Substitutions in a Nanobody Directed at a Mycobacteroides NlpC/P60 Protein

A cysteine, flanked by aromatic, acidic and small polar residues, marks the site considered here on an NlpC/P60 domain-containing protein from Mycobacteroides. The binder is a nanobody of 120 residues. All structures and outcomes below come from computation, and none has been measured.

Target sequence: MAAVGSVGGGGGGGGPLSGDLQSRLDQFVSQTAGKVEYAWGGGHDPNRPGMSQGVHDYGVADSFGDYKKQGVDCSGFTRWAYSAVTGNDVLGASTSQSQYSSGSSVSAPRSMDLAFPPSAFSGNGGPHHVQLYVGNGMIAEAPESGQTVRVRPVTPGTVFRRFLSEAA

Starting nanobody: EVQLAESGGGLVEPGGSLRLSCAASGRTFGIYAMGWGRQAPGKQRELVATITSGGRTAYVDSVKGRFTISRDNAKNTVYLQMNSLKPEDTAVYYCNAVLGFDSYSREESWGQGTQVTVSS

Co-folded model of the target and the binder:
Amino acid sequence: MAAVGSVGGGGGGGGPLSGDLQSRLDQFVSQTAGKVEYAWGGGHDPNRPGMSQGVHDYGVADSFGDYKKQGVDCSGFTRWAYSAVTGNDVLGASTSQSQYSSGSSVSAPRSMDLAFPPSAFSGNGGPHHVQLYVGNGMIAEAPESGQTVRVRPVTPGTVFRRFLSEAA
Amino acid sequence: EVQLAESGGGLVEPGGSLRLSCAASGRTFGIYAMGWGRQAPGKQRELVATITSGGRTAYVDSVKGRFTISRDNAKNTVYLQMNSLKPEDTAVYYCNAVLGFDSYSREESWGQGTQVTVSS
């Protein structure tokens, strides 16, 4: 069970993330980066966040064997991070598009904000990818079939959505 | 929506080679996973080669070692180099593009196809 520090009671756009929550995030990232596989459809069990068996897409993901893996897709990873760091399933079994529409817009990122790079908006119907801002200009993500969770610099033009408040 | 245009199909003898090209229109071609599917008469379309946005490739066993998928993101183009062609490779070949990294936000496009005929 992840220990939850003080999660602020203020409205959206609150102050910086607490040191305890940042430490839990750092630990979560170190335990997943390079170790947890991307798996299409992983992380969307209605009742529990975290790794799950991937599902068939009858296309690219099948060609990489995702349906045989235990892992997460992009929005399953962000959901899992929230549950692991805060102790609550804040995002639920949601998609990158619903995560984008549900969070508060912010101009400057803070750890745990969801990050949506410009490339995620290349298709129709809103974003097709989501990342987790982890501080120091970096994101963590479950990127695509054939890879594991990874940490990368924030892409210029990335927009952010906030779900946590530390103010108050 | 991404639009895909295949070229390079034709008639070839067994053991010969062809290179298929697929030109994609769209601002951010580099984030699409790409693939080649084929459909022979009376059969279902099968994806035979795929390449992720990051360049990782996968092939079905029947083409492994003979076909090579590659991409040139600067030209918005994906290729299929087909060597050691067999009559069984005769099909319409379709370019495929997939955008989306969770199971609920996927977009998929297919081209109009290019005929490859391997005649003995």
């Amino acid at each position: 069970m992840a220990a939850v520090g003080s999660v602020g009671g203020g409205g959206g756009g609150g102050g910086p993330l607490s040191g305890d929550l940042q430490s839990r995030l750092d630990q979560f990232v170190s335990q997943t980066a390079g170790k947890v596989e991307y798996a299409w459809g992983g992380g969307h069990d209605p009742n529990r966040p975290g790794m799950s068996q991937g599902v068939h897409d009858y296309g690219v993901a099948d060609s990489f064997g995702d349906y045989k893996k235990q892992g997460v897709d992009c929005s399953g990873f962000t959901r899992w991070a929230y549950s692991a760091v805060t102790g609550n399933d804040v995002l639920g079994a949601s998609t990158s598009q619903s995560q984008y529409s549900s969070g508060s817009s912010v101009s400057a990122p803070r750890s745990m904000d969801l990050a949506f790079p410009p490339s995620a908006f290349s298709g129709n119907g809103g974003p097709h990818h989501v990342q987790l801002y982890v501080g120091n200009g970096m994101i963590a993500e479950a990127p695509e079939s054939g890879q594991t969770v990874r940490v990368r610099p924030v892409t210029p033009g990335t927009v952010f959505r906030r779900f946590l408040s530390e103010a108050a | 929506e991404v639009q895909l245009a295949e070229s390079g199909g034709g008639l070839v003898e067994p053991g010969g080679s062809l290179r298929l090209s697929c030109a994609a229109s769209g601002r951010t071609f580099g984030i699409y996973a790409m693939g080649w599917g084929r459909q022979a008469p009376g059969k279902q379309r099968e994806l035979v080669a795929t390449i992720t946005s990051g360049g990782r490739t996968a092939y079905v066993d029947s083409v492994k070692g003979r076909f090579t998928i590659s991409r040139d993101n600067a030209k918005n183009t994906v290729y299929l180099q087909m060597n050691s062609l067999k009559p069984e490779d005769t099909a319409v070949y379709y370019c495929n593009a997939v955008l989306g990294f969770d199971s609920y936000s996927r977009e998929e496009s297919w081209g109009q196809g290019t005929q490859v005929t391997v005649s003995s």

Residues are numbered sequentially along each chain, without an antibody numbering scheme. In the starting model, the binder's CDR3 loop reaches the target's C74 and its neighbors W40, D73 and H128, while CDR2 lies against the target's V60, F64 and E144. Every substitution is in the binder, and each variant is built from and compared with the best design so far, called the parent.

Variant 1. G54S/R56G/L99F/D102S renders the binder far less sticky toward the target in the prediction. No reliable complex emerges, so only the parent's contacts can be examined. There, CDR3 residue D102 hydrogen-bonds to the target's S75 and S96, and CDR2 residue R56 to the backbone of the target's G146. Shorter side chains may not reach these partners, though any of the four changes could be responsible.

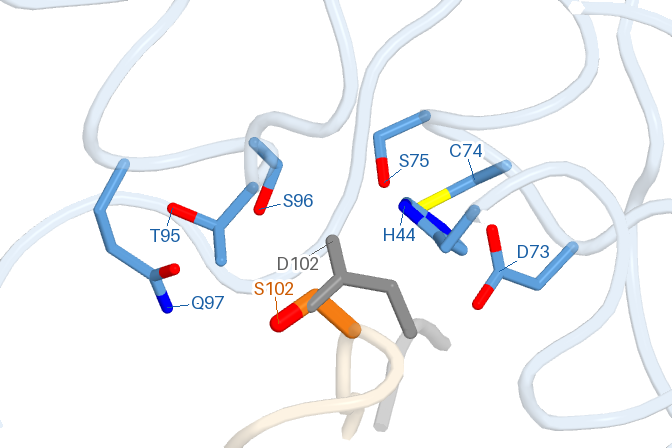
D102S near target residues C74, S75 and S96, with the old side chain gray, the new one orange and the target's residues blue. In every panel, a dashed line is a polar contact in that particular model; the description keeps to bonds found in a majority of the models.

Variant 2. Relative to the parent, Y32Q/S103A is predicted to strongly disfavor complex formation. The binder's Y32, in CDR1, only grazes the target's S122 and G123. Its S103, in CDR3, rests against the target's W40 and bonds to D73 through the backbone, which alanine could also do. These contacts do not explain why the model fails to settle on a placement.

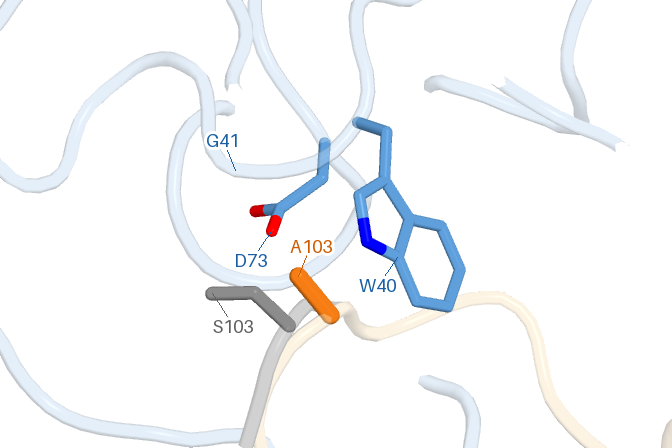
S103A with target residues W40, G41 and D73.

Variant 3. After Y32F/D102G, the binder is expected to bind much more loosely, and its position is uncertain. The CDR1 change removes only a hydroxyl. Glycine, however, deletes the carboxylate that bonds to the target's S75 and S96 and makes CDR3 more flexible, so it is the likelier cause.

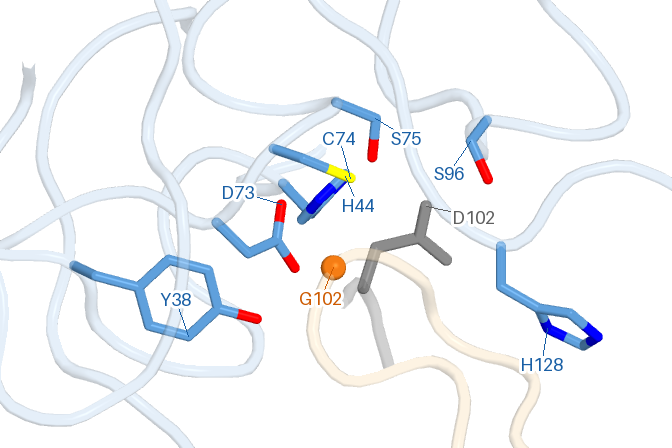
D102G with target residues D73, C74, S75 and S96.

Variant 4. Should T50I/S53E/F101L/R106T be made, predicted recognition of the target deteriorates sharply. In the parent, CDR2 residues T50 and S53 hydrogen-bond to the target's S63 and E144, while CDR3 residues F101 and R106 lie against its H129 and W40, respectively. The variant has no dependable geometry, but a glutamate placed beside the target's E144 could be repelled.

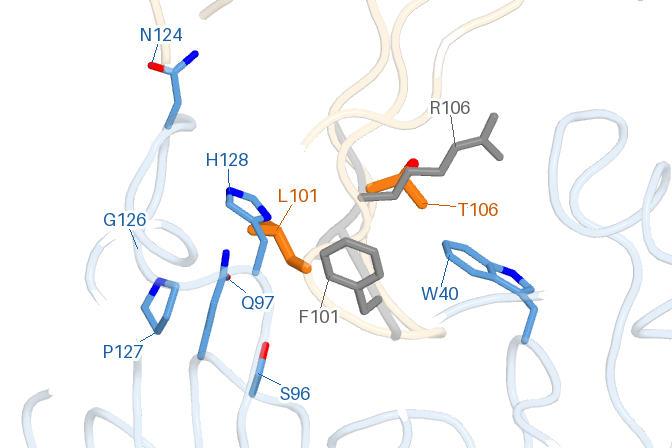
F101L/R106T laid onto the parent's pose, with target residues including W40, Q97 and H128.

Variant 5. When I31T/T52I/G54V/S105T is assessed, the binder outperforms the parent in predicted binding. In CDR2, I52 and V54 give up hydrogen bonds to the target's E144; I52 still touches F64 and E144 and adds G146, while V54 meets Q147. In CDR3, T105 keeps its backbone bond to the target's H128 and adds contact with T95. CDR1 residue 31 stays against the target's S119. Closer nonpolar packing may outweigh the lost bonds, although no single change can be credited. This variant becomes the parent.

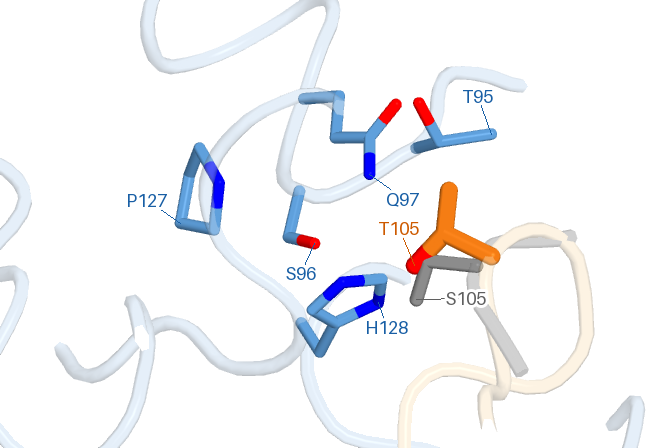
S105T with target residues T95, Q97 and H128.

Variant 6. D102W/R106K likely makes the binder much looser than the parent, and the prediction yields no trustworthy complex. Tryptophan is bulky and cannot reproduce the carboxylate's bonds to the target's S75 and S96. Lysine keeps the charge with which the binder's R106 now pairs with the target's D57, but lacks the flat guanidinium group that may suit neighboring W40.

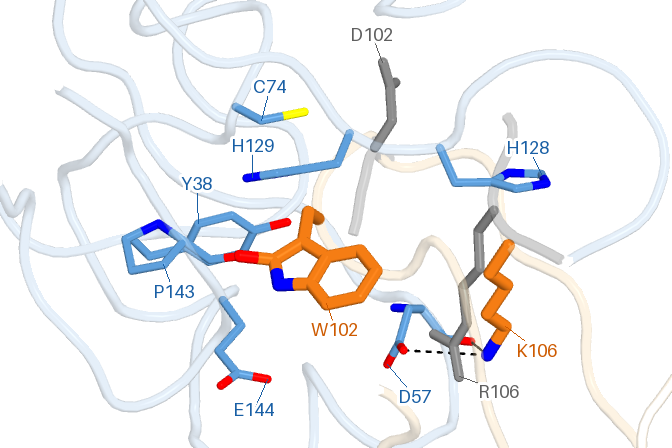
D102W/R106K with target residues including D57, C74 and H128.

Variant 7. Y32V/S53Q/G100I/F101L renders the modelled binder far less sticky, with no clear placement on the target. In this parent, the binder's Y32 hydrogen-bonds to the target's S122, S53 bonds to E144, and F101 nestles among Y38, W40 and V60. The substitutions disturb all three CDRs, and isoleucine at CDR3 position 100 may also constrain the loop. Their effects cannot be separated.

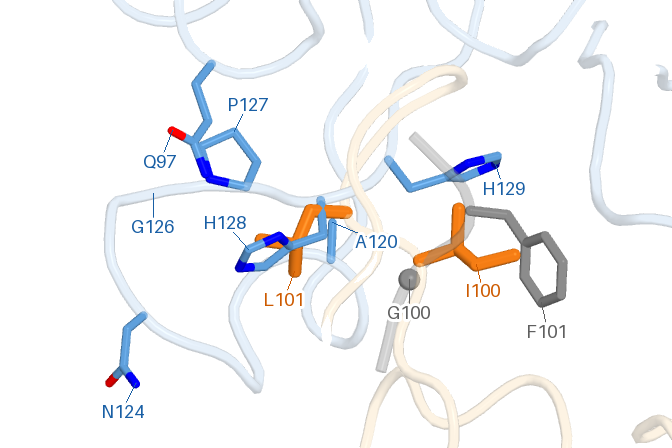
G100I/F101L laid onto the parent's pose, with target residues including P127, H128 and H129.

Variant 8. Relative to the parent, S53R/S103F seems, by computation, to disfavor complex formation. The binder's R53 forms a salt bridge with the target's E144. Its F103 keeps contact with the target's W40 and reaches V55, but loses the serine hydroxyl's bonds to G41 and D73. Elsewhere, the binder's T28 loses its bond to the target's S122. An attractive new charge pair evidently does not guarantee a gain.

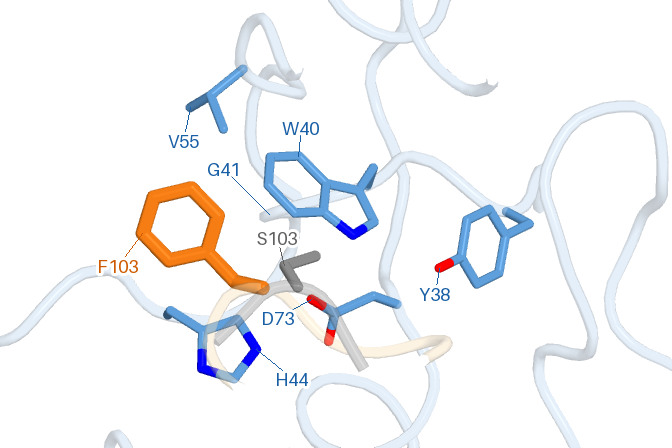
S103F with target residues W40, G41, V55 and D73.

Variant 9. After R56I/T105S, the binder is predicted to bind more loosely. Isoleucine in CDR2 cannot make the arginine's hydrogen bond to the backbone of the target's G146, and it hardly reaches the surface. Serine in CDR3 gives up contact with the target's T95 but bonds to S96 and P127. The loss may therefore come from the arginine, the threonine's methyl group or both.

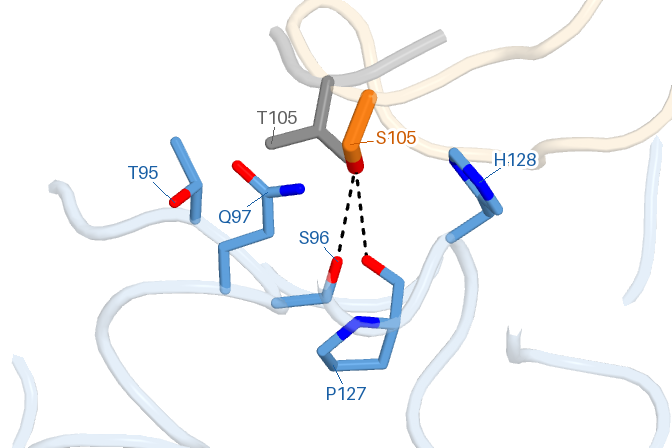
T105S with target residues T95, S96, Q97 and P127.

Variant 10. Should S53D/E107D be made, recognition is expected to deteriorate greatly, and no convincing complex is found. Aspartate at binder position 53 would face the like charge of the target's E144. In CDR3, E107 lies along the target's G123 and H128 and hydrogen-bonds to N124, which a side chain one methylene shorter may fail to reach.

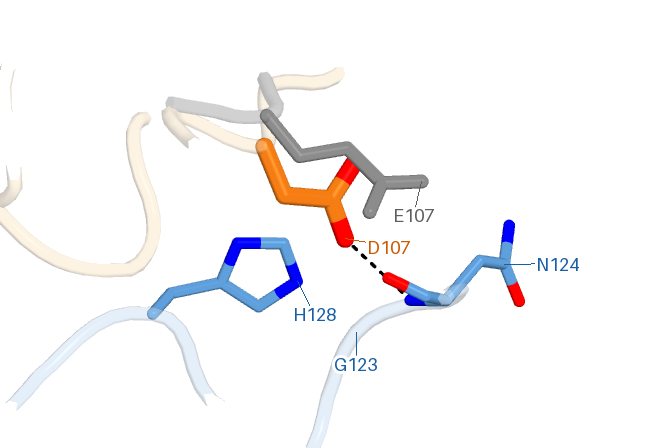
E107D with target residues G123, N124 and H128.

Variant 11. On assessment, I52G/V54T/A58Y/R106V falls far short of the parent in predicted binding. Its placement is unresolved, so the causes are conjectural. In CDR2, glycine removes the side chain covering the target's F64, threonine adds polarity beside Q147, and tyrosine may crowd S63 and F64. In CDR3, valine cannot form the salt bridge to the target's D57.

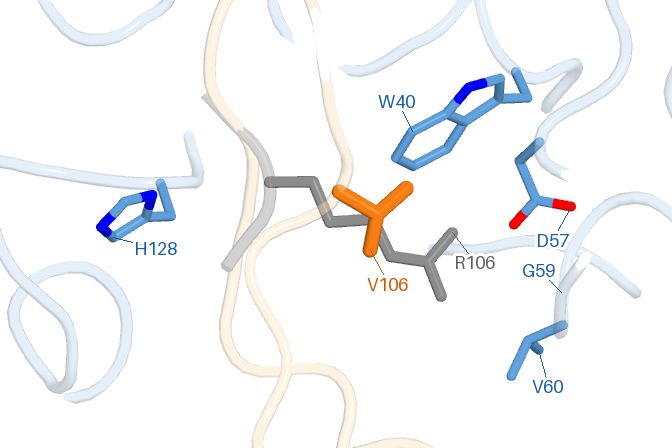
R106V laid onto the parent's pose, with target residues including W40, D57 and V60.

Variant 12. F101G/D102W makes the binder, by prediction, much looser than the parent. Glycine keeps a backbone bond to the target's H128 but loses the ring's packing with Y38, V60 and E144. The binder's W102 lies against the target's W40, G41 and H44, without the aspartate's bonds to S75 and S96. The new aromatic contacts apparently cannot replace what CDR3 has lost.

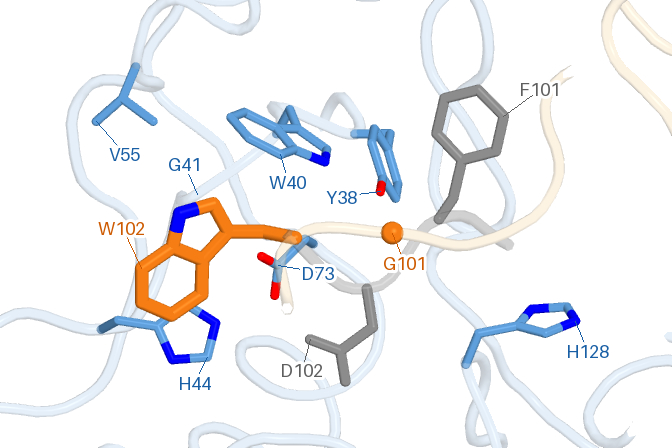
F101G/D102W with target residues including W40, G41, H44 and H128.

Variant 13. F101R/S103R renders the binder stickier toward the target in the model. The binder's R101 lies against the target's C74, H129 and E144, hydrogen-bonds to the backbone of P143, and restores a backbone bond to C74. Its R103 touches the target's W40, G41 and V55, as phenylalanine did in variant 8. Positive charge may suit a site containing D73 and E144, though neither arginine shows a salt bridge and neither is tested alone. Both pass into the new parent.

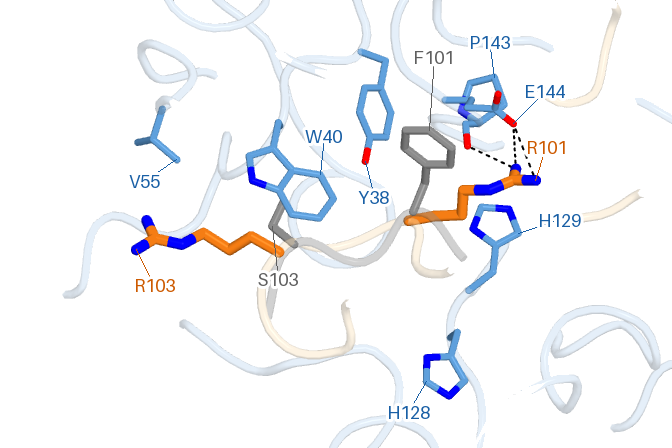
F101R/S103R with target residues including W40, V55, H129, P143 and E144.

Variant 14. Relative to the parent, S53H/R101L is computed to strongly disfavor complex formation. Leucine preserves the arginine's packing and backbone bonds, but loses the charge and the hydrogen bond to the target's P143. The binder's H53 loses the serine's bonds to the target's E144 and only brushes it. Shape alone thus seems insufficient around P143 and E144, although either substitution could dominate.

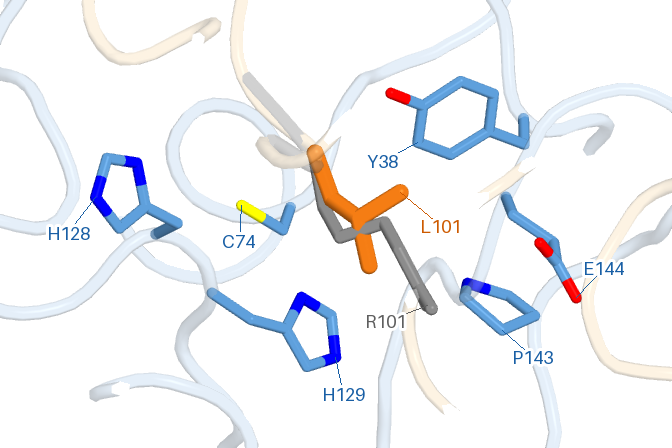
R101L with target residues C74, H129, P143 and E144.

Variant 15. After S53T/D102A, the binder likely binds far more loosely, according to the model. The binder's T53 retains the hydrogen bonds to the target's E144. Its A102, by contrast, loses those to the target's S75 and S96, and the adjacent arginines lose backbone bonds to C74 and D73. This points toward the aspartate as an anchor for CDR3, without clearing the threonine.

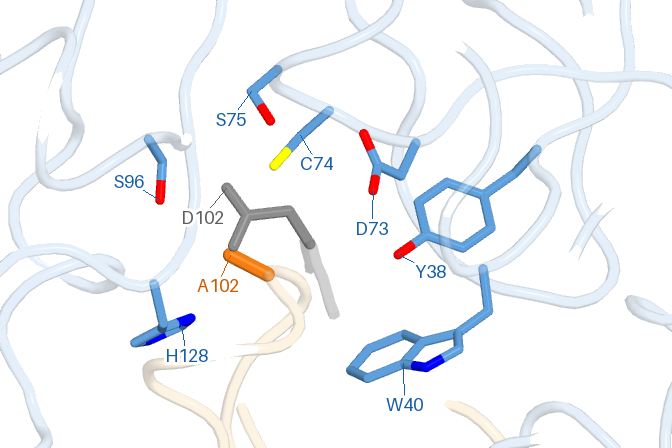
D102A with target residues D73, S75, S96 and H128.

Variant 16. Should R27S/A58T be made, predicted recognition improves. The contacts offer little explanation. In CDR1, serine gives up the arginine's hydrogen bonds to the target's S122, G123 and N124, while in CDR2, threonine touches the target's S63 and F64 just as alanine did. The slightly larger side chain may fit there more snugly, but this is conjecture. The pair is carried forward.

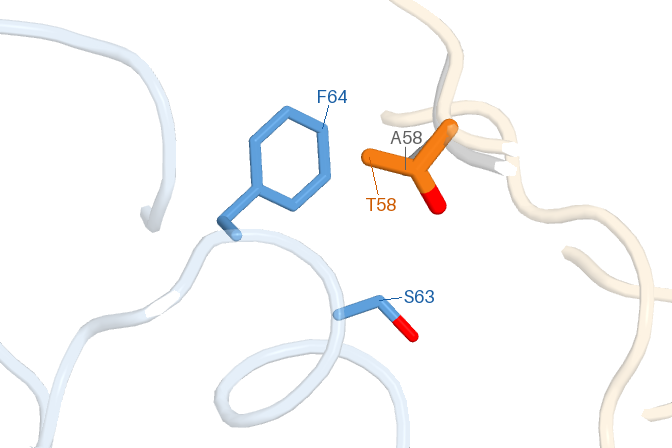
A58T with target residues S63 and F64.

Variant 17. When G100E/R101I is assessed, the binder underperforms the parent by a wide predicted margin. The binder's E100 touches the target's Y38 and W40 and bonds to S145, but sits near the like charges of D57 and D66. Its I101 loses the arginine's bonds to the target's C74, H128 and P143. Exchanging positive charge for negative probably suits this acidic region poorly.

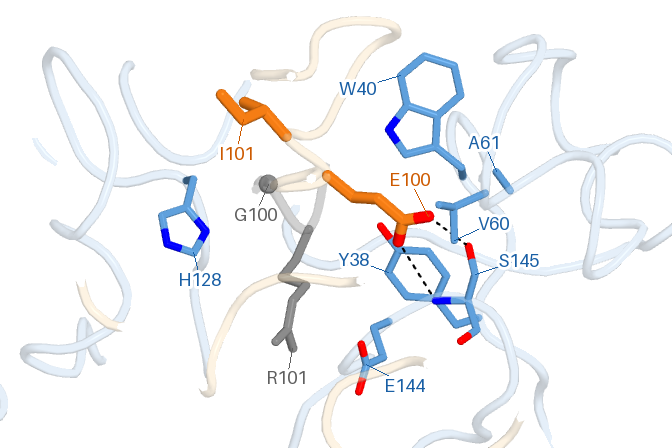
G100E/R101I, with the parent laid onto the new pose, among target residues including Y38, W40, H128 and S145.

Variant 18. T50D/E107P is expected to make the binder much looser than the parent. In CDR2, D50 keeps contact with the target's V60 and gains a bond to S63, but places a charge against a nonpolar side chain. In CDR3, P107 touches only the target's H128, losing the glutamate's bonds to N124. The binder's R101 also loses its backbone bond to the target's C74, suggesting that the loop shifts.

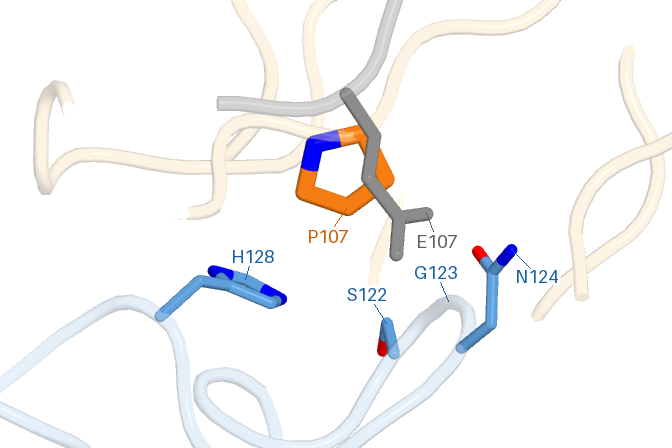
E107P with target residues G123, N124 and H128.

The best design overall is variant 16, which carries R27S/I31T/T52I/G54V/A58T/F101R/S103R/S105T. Its interface is modelled with confidence, and its predicted binding is far better than that of the starting nanobody.

Final sequence: EVQLAESGGGLVEPGGSLRLSCAASGSTFGTYAMGWGRQAPGKQRELVATIISVGRTTYVDSVKGRFTISRDNAKNTVYLQMNSLKPEDTAVYYCNAVLGRDRYTREESWGQGTQVTVSS

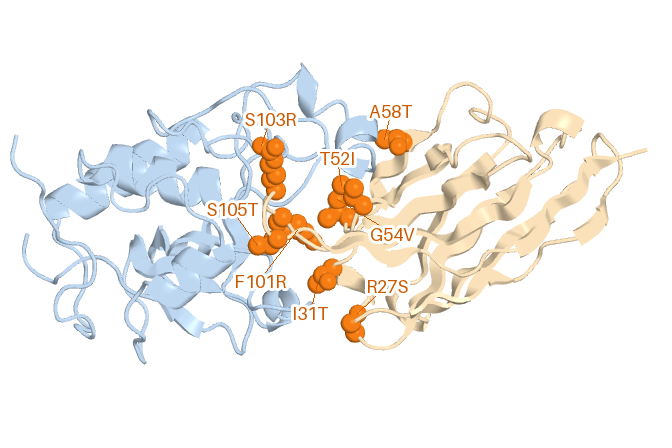
The whole final complex, with the target pale blue, the binder pale orange and the side chains that differ from the start shown as orange spheres.

Because substitutions always come in groups, the preferences at individual positions are inferences. The predictions favor a CDR3 whose backbone bonds to the target's Y38, D73, C74 and H128. Within it, they favor arginine at 101 to reach the target's P143, aspartate at 102 for S75 and S96, and arginine at 103 alongside W40. Threonine at 105 suits the target's Q97, arginine at 106 pairs with D57, and glutamate at 107 reaches N124.

In CDR2, the predictions favor branched side chains at 50, 52, 54 and 58 against the target's V60, F64 and Q147, with a small hydroxyl-bearing serine at 53 for E144 and arginine at 56 for the backbone of G146. They disfavor new acidic groups near the target's D57 or E144, and aliphatic residues at binder position 101. Every variant that replaces the binder's Y32, S53, G100, D102, R106 or E107 is predicted to bind less well, so these residues are best retained.